The binder covers a patch of the DUF2249 domain-containing protein from Devosia that takes in an extended stretch near the N-terminus, one face of a helix and the loops beside them. It is a nanobody, and both chains are numbered sequentially as shown, without an antibody numbering scheme.

Target sequence: MCSHCDRSDVVIDVPAIIPRMRHATIFTAFKALPEGEAFVIVNDHDPMPLWHLFNFRYSGEFEWNYELRGPLSWRVRVRRLSPPAVDGAKPDA

Starting nanobody: EVQLVESGGGVVQPGGSLRLSCVASRITSSLGFMAWYRQTPGNQRDWLATIILGVVPQYADSVKGRFTVSRDNAKNTVYLQMNSLRPEDTALYYCRDFERNYWGQGTLVTVSS

In silico complex, binder last:
Amino acid sequence: MCSHCDRSDVVIDVPAIIPRMRHATIFTAFKALPEGEAFVIVNDHDPMPLWHLFNFRYSGEFEWNYELRGPLSWRVRVRRLSPPAVDGAKPDA
Amino acid sequence: EVQLVESGGGVVQPGGSLRLSCVASRITSSLGFMAWYRQTPGNQRDWLATIILGVVPQYADSVKGRFTVSRDNAKNTVYLQMNSLRPEDTALYYCRDFERNYWGQGTLVTVSS
């Protein structure tokens, strides 16, 4: 029995996604993720370029924790630290 | 207001099959990010499967190959087909609308000889 398993978190298997849809899928999932919840990215290489995109767009709004660092499989748990945007609200300056 | 209603649970013998339904009613038009979970008493809900519009469905390792999620957009319904059921699959099964963070009330599946 896993005493510290986060089996409630969604897993996104990136290699199973068509390359052009990978970023859209990941950020769609993150934008819908409630505050304090996480999902897991599984990839066949270090997803460091994706980390840079998260920092560019969502600095301070996420945690990024490696759970497996290759060489064959990489797992990163991404936790949302901020509430999601309110659905239906228009952004204003 | 969105309502999610799960159905299709019941008692089944090991090795059997069930198909669960999750019907979204009232003002929902968004089934773009739906997921299935299950829960046993005293434990947190376990994620089982996700169906995101435009993406191949994703499954937890514990159910991969036995469970299949699918969608009927015309009926605002998501399905979970459960095959080769085992006693450890006994649980309360929930669907979730991720975008609105709404949960159904659950449907009970009991796998017992």

In the nanobody's framework, D46 forms a salt bridge with target R7, while W47 makes a backbone hydrogen bond to that arginine and lies along target S8 to V11. F33 in CDR1 rests on target A29 and A32. In CDR2, I52 meets target T25, V55 meets target I17, and Q58 bonds to the backbone of target D13. In CDR3, R96 pairs with target E37, F98 covers target V10, and N101 touches target P34.

Every structure and effect described here is a computational prediction, evaluated at the interface, with nothing measured. Each mutant makes its replacements in the current lead, the best nanobody so far.

## Mutant 1

Q: What does Q58→I do in CDR2?

A: Predicted affinity decreases sharply. Q58 lies against target D13 and hydrogen-bonds to its backbone, which an isoleucine side chain cannot do. The mutant has no reliable modelled position, so it is unclear whether the lost bond or the new shape is responsible.

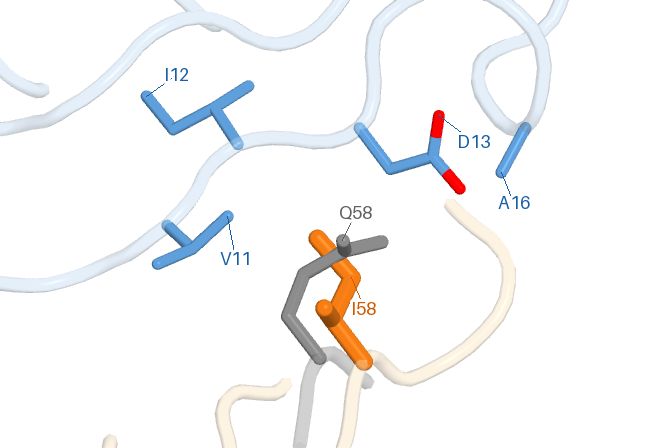
Q58→I near target V11, I12 and D13, with the old side chain gray, the new one orange and target residues blue. These views use one predicted model apiece and draw its polar contacts as dashes; the text goes by what most predictions agree on, which may be fewer bonds.

## Mutant 2

Q: How does G54→S + R96→S fare?

A: The pair is predicted to weaken binding greatly. G54 only grazes target M21, whereas R96 forms a salt bridge with target E37, and the mutant cannot be placed with confidence. Losing the charge pair is a plausible cause, though neither replacement is tested alone.

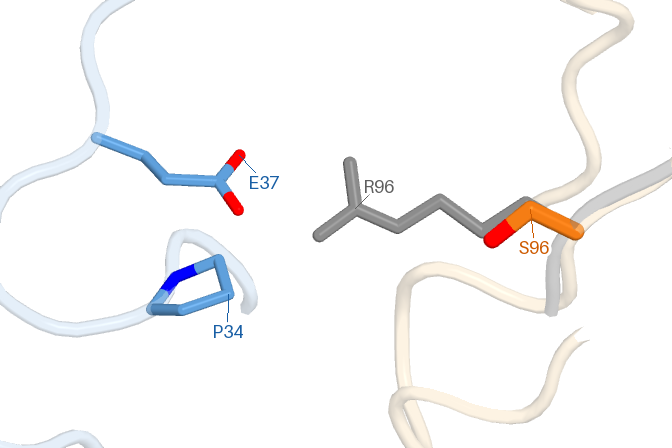
R96→S near target P34 and E37, with the mutant laid onto the earlier design's pose.

## Mutant 3

Q: What follows from G54→L in CDR2?

A: Predicted affinity increases, and this becomes the current lead. Glycine brushes target M21, while leucine makes no lasting contact, so the contacts do not explain the gain. Replacing a flexible glycine may steady the loop.

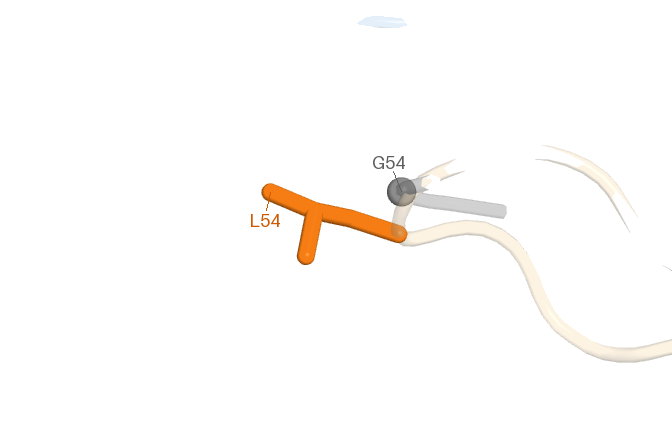
G54→L, with no target residue close enough to draw.

## Mutant 4

Q: What happens with F98→L + E99→A in CDR3?

A: There is a large decrease in predicted affinity. In the current lead, F98 sits against target V10, A32 and L33, while E99 only skims target T28 and A32. No dependable complex emerges for the mutant, perhaps because the smaller side chains fit this patch poorly.

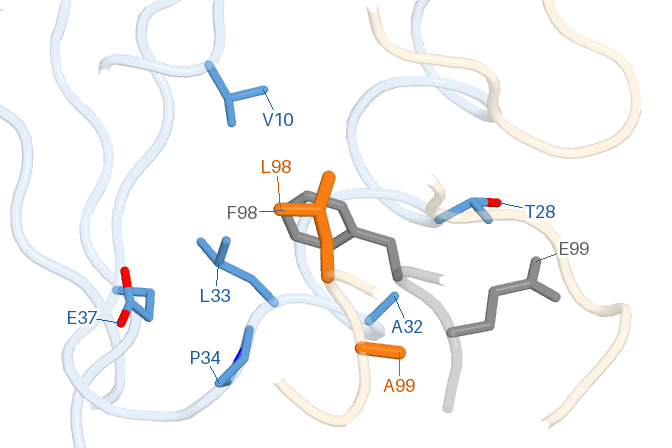
F98→L + E99→A near target V10, T28, A32 and L33.

## Mutant 5

Q: And F98→L by itself?

A: This too is predicted to weaken binding greatly. The ring's contacts with target V10, A32 and L33 give way to an uncertain placement even with E99 intact. Being hydrophobic is apparently not enough for leucine to stand in for phenylalanine.

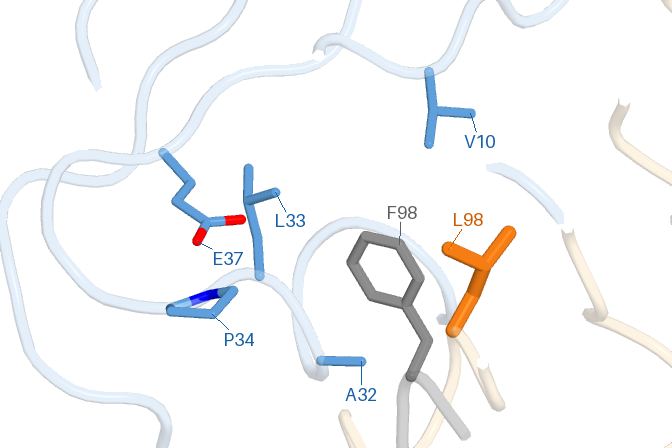
F98→L near target V10, A32, L33 and P34.

## Mutant 6

Q: What is the effect of V55→D in CDR2?

A: It is predicted to strengthen binding and joins L54 in the current lead. Valine touches target I17, whereas aspartate has no steady partner and may simply sit well in water. Elsewhere, I52 gains target T28 and F98 gains target P34, suggesting that the benefit comes from a shift in how the nanobody sits.

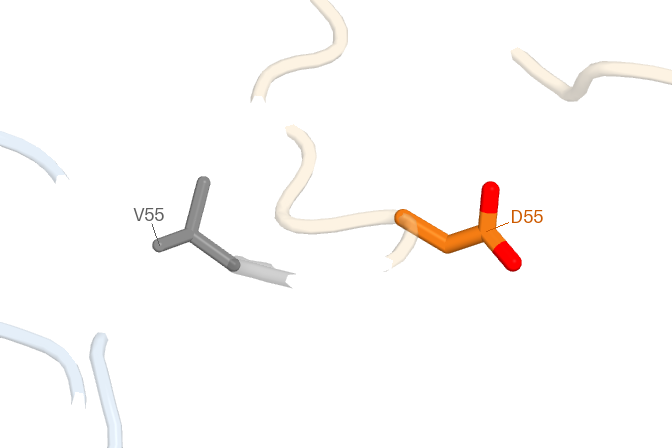
V55→D, with the old binder laid onto the new pose and no target residue close enough to draw.

## Mutant 7

Q: How does I52→G + E99→F compare?

A: Predicted affinity decreases steeply. I52 leans on target T25 and T28, E99 just reaches target A32, and the mutant finds no convincing fit. Glycine removes a side chain from the helix face and phenylalanine may crowd the helix end, so either could contribute.

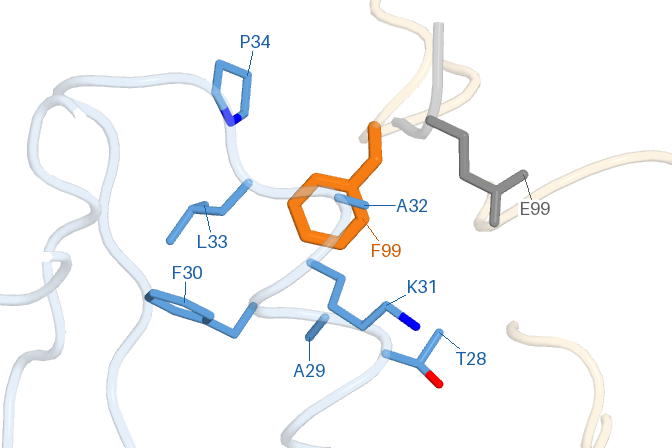
E99→F near target T28, K31 and A32, with the mutant laid onto the earlier design's pose.

## Mutant 8

Q: What comes of T50→D + L54→N in CDR2?

A: Binding is predicted to be much weaker. T50 rests against target V10, L54 has no stable contact, and the mutant's position is unresolved. A charge beside the nonpolar valine could be costly, but the change at 54 may also matter.

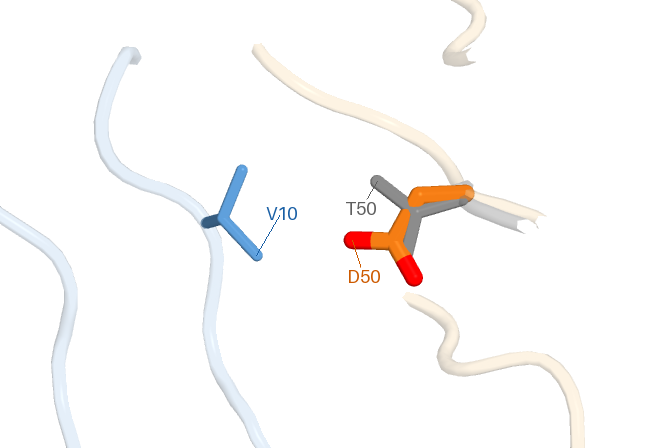
T50→D near target V10, with the mutant laid onto the earlier design's pose.

## Mutant 9

Q: What does Q58→W do?

A: It causes a large decrease in predicted affinity. Glutamine touches target I12 and bonds to the backbone of target D13. Tryptophan bonds instead to the backbone of target V11 and spreads over target V11, I12, D13 and I17. Meanwhile, I52 loses target T28 and L53 loses target A24 and T28, so the bulky ring seems to win local contact by levering CDR2 away from the helix.

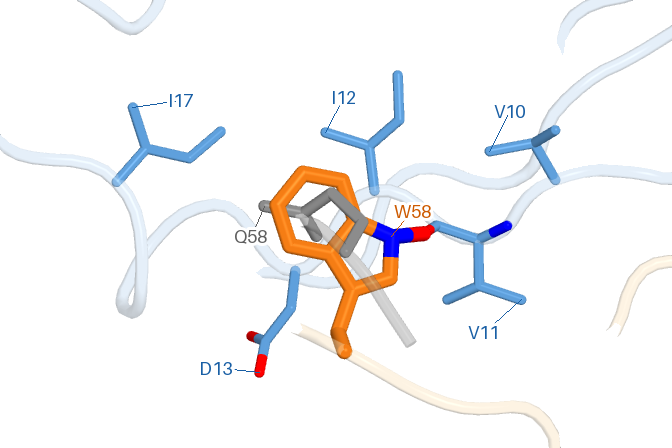
Q58→W near target V11, I12, D13 and I17.

## Mutant 10

Q: How does L53→E fare in CDR2?

A: Predicted affinity decreases. Leucine lies against target A24 and T28. Glutamate keeps the threonine contact and adds a hydrogen bond to it, but loses the alanine. The bond probably does not repay the cost of bringing a charge onto this uncharged spot.

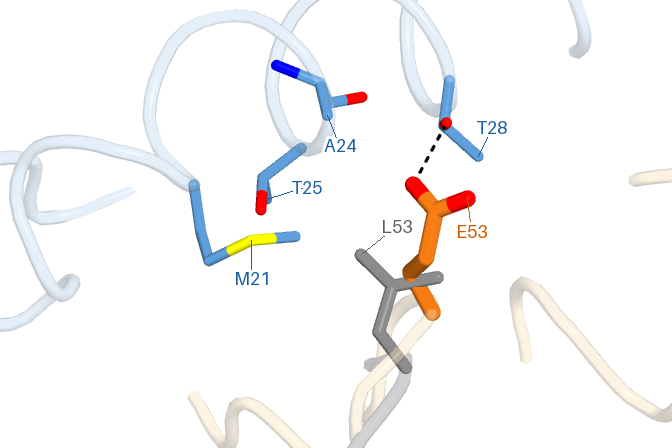
L53→E near target M21, A24, T25 and T28.

## Mutant 11

Q: What about I52→Q + L53→Q?

A: Together they are predicted to weaken binding severely. I52 and L53 jointly cover target A24, T25 and T28, while the double glutamine yields no trustworthy complex. The methyl groups on this helix face likely suit hydrocarbon side chains better than amides.

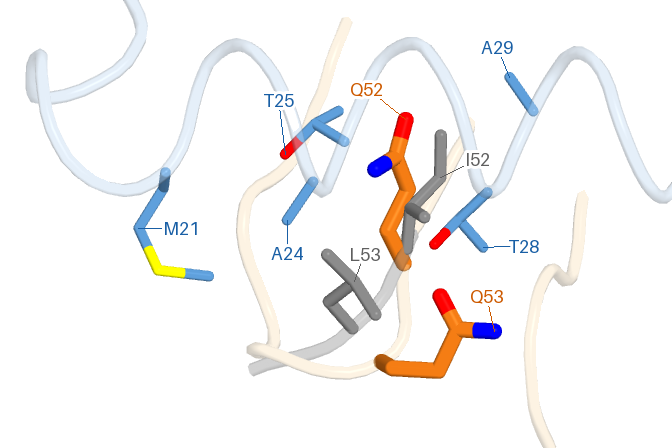
I52→Q + L53→Q near target A24, T25 and T28, with the mutant laid onto the earlier design's pose.

## Mutant 12

Q: What results from Q58→L + F98→Q?

A: Predicted affinity increases, and both replacements enter the current lead. L58 gives up the backbone bond to target D13, keeps target I12 and adds target I17, both good partners for leucine. F98's contacts with target V10 and P34 dwindle to a light touch of Q98 on target A32. I52 trades target T25 for A29, and V56 gains target M21. Better nonpolar packing by CDR2 may outweigh the lost ring, but neither replacement can be credited alone.

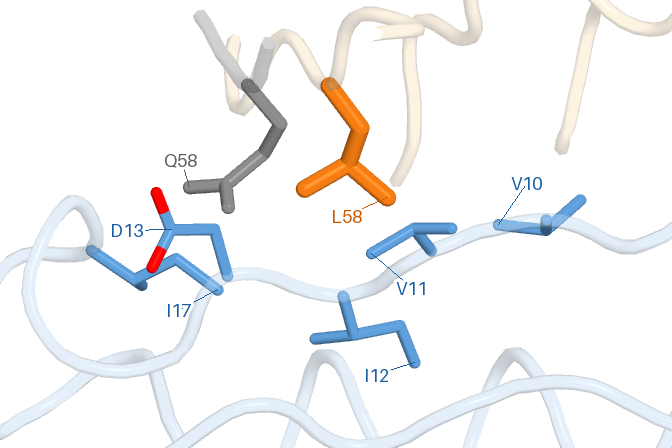
Q58→L near target I12, D13 and I17.

## Mutant 13

Q: How does L53→N + V56→W turn out?

A: Predicted affinity decreases greatly. L53 spans target M21, A24, T25 and T28, whereas asparagine scarcely reaches the methionine. W56 keeps valine's contacts with target I17 and M21 and adds target I18. I52 regains target T25 but loses T28 and A29, and L58 loses target I17. Polarity at 53, bulk at 56 or both may unseat the loop.

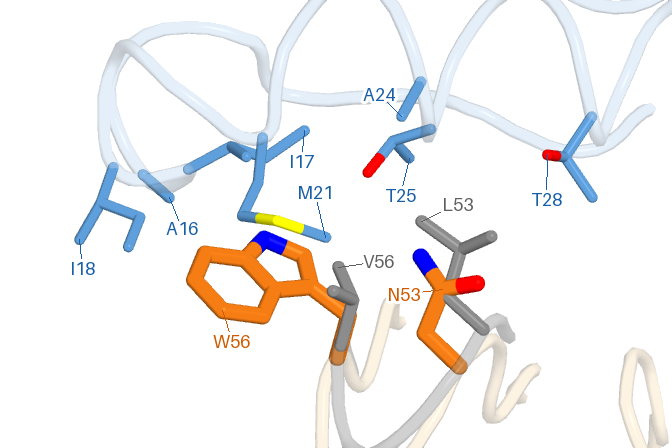
L53→N + V56→W near target I17, I18, M21 and T25.

## Mutant 14

Q: What is the effect of L53→Y + N101→A?

A: Much weaker binding is predicted. Leucine's broad hold on the helix shrinks to a glancing contact between tyrosine and target T28, and I52 loses target A29. In CDR3, alanine drops N101's faint contact with target P34. The larger contact loss points to a poor fit for the ring at 53, though that is not isolated.

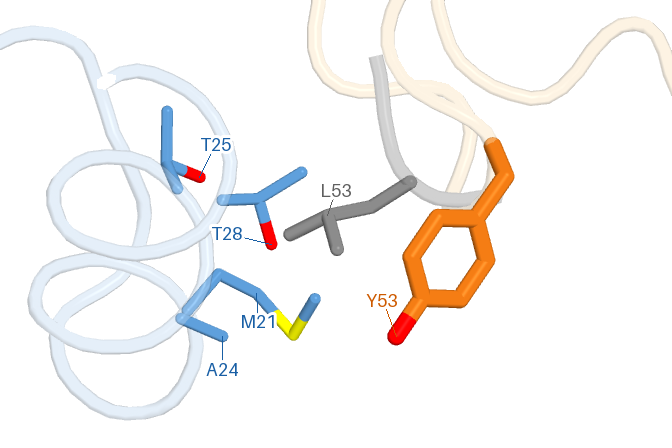
L53→Y near target M21, A24, T25 and T28.

## Mutant 15

Q: What happens with R96→K + Q98→W?

A: Predicted affinity decreases sharply. K96 keeps the positive charge but loses the salt bridge to target E37, possibly for want of arginine's reach and forked tip. Where Q98 brushes target A32, W98 settles on target V10 and L33, and L53 loses target M21. The added aromatic contact does not appear to offset these losses.

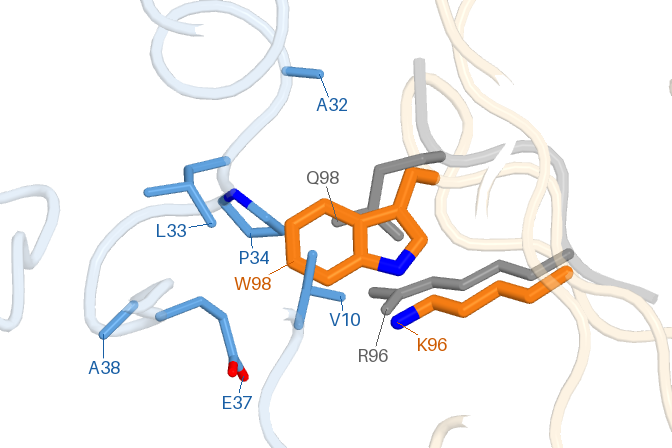
R96→K + Q98→W near target V10, L33 and E37.

## Mutant 16

Q: How does T50→S + V56→I compare?

A: The pair is predicted to strengthen binding and is carried forward. Serine, like threonine, only grazes target V10. I56 keeps valine's contact with target M21 but not with target I17. I52 regains target T25, while L53 loses target M21 and L58 loses target I17. This mixed exchange does not clearly explain the gain or show which replacement supplies it.

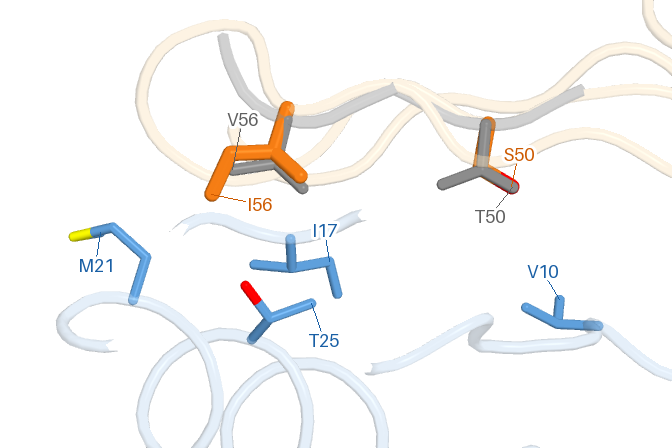
T50→S + V56→I near target V10, I17, M21 and T25.

## Mutant 17

Q: What does I56→P do?

A: It is predicted to weaken binding greatly. Isoleucine rests on target M21, and with proline the nanobody cannot be reliably positioned. Proline restricts the backbone and lacks an amide hydrogen, so it may distort CDR2.

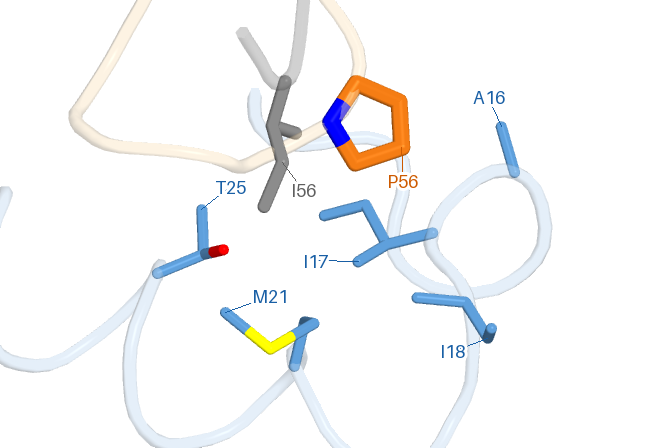
I56→P near target I17, M21 and T25, with the mutant laid onto the earlier design's pose.

## The final design

Mutant 16 is the best overall, carrying T50→S + G54→L + V55→D + V56→I + Q58→L + F98→Q. Its predicted affinity is far above that of the start, and its interface is modelled with confidence.

Final nanobody: EVQLVESGGGVVQPGGSLRLSCVASRITSSLGFMAWYRQTPGNQRDWLASIILLDIPLYADSVKGRFTVSRDNAKNTVYLQMNSLRPEDTALYYCRDQERNYWGQGTLVTVSS

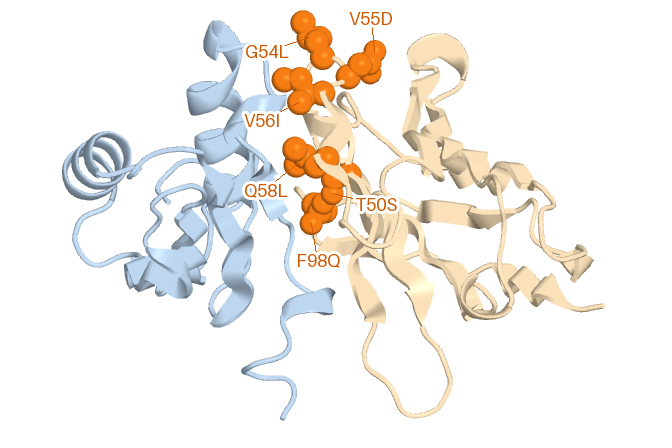
The final complex, with the target pale blue, the binder pale orange and side chains that differ from the start as orange spheres.

## What this target wants

The predictions favor medium-sized aliphatic side chains in CDR2: I52 and L53 across the target helix at A24, T25, T28 and A29, I56 on target M21, and L58 on target I12. Leucine at 58 is favored in combination with Q98, while L54 and D55 seem to help indirectly.

Around this core, the predictions favor keeping R96 opposite target E37. The final model also has salt bridges from D46 to target R7 and K64 to target D13, with aromatic F33 on the helix and W47 along target S8 to V11, although these four binder positions are never varied.

The changes to avoid, several seen only in pairs, are glycine or glutamine at 52, polar or aromatic residues at 53, proline or tryptophan at 56, isoleucine or tryptophan at 58, aspartate at 50, serine or lysine at 96, and leucine or tryptophan at 98. Extra local contact is not predicted to pay when it loosens CDR2's hold on the helix.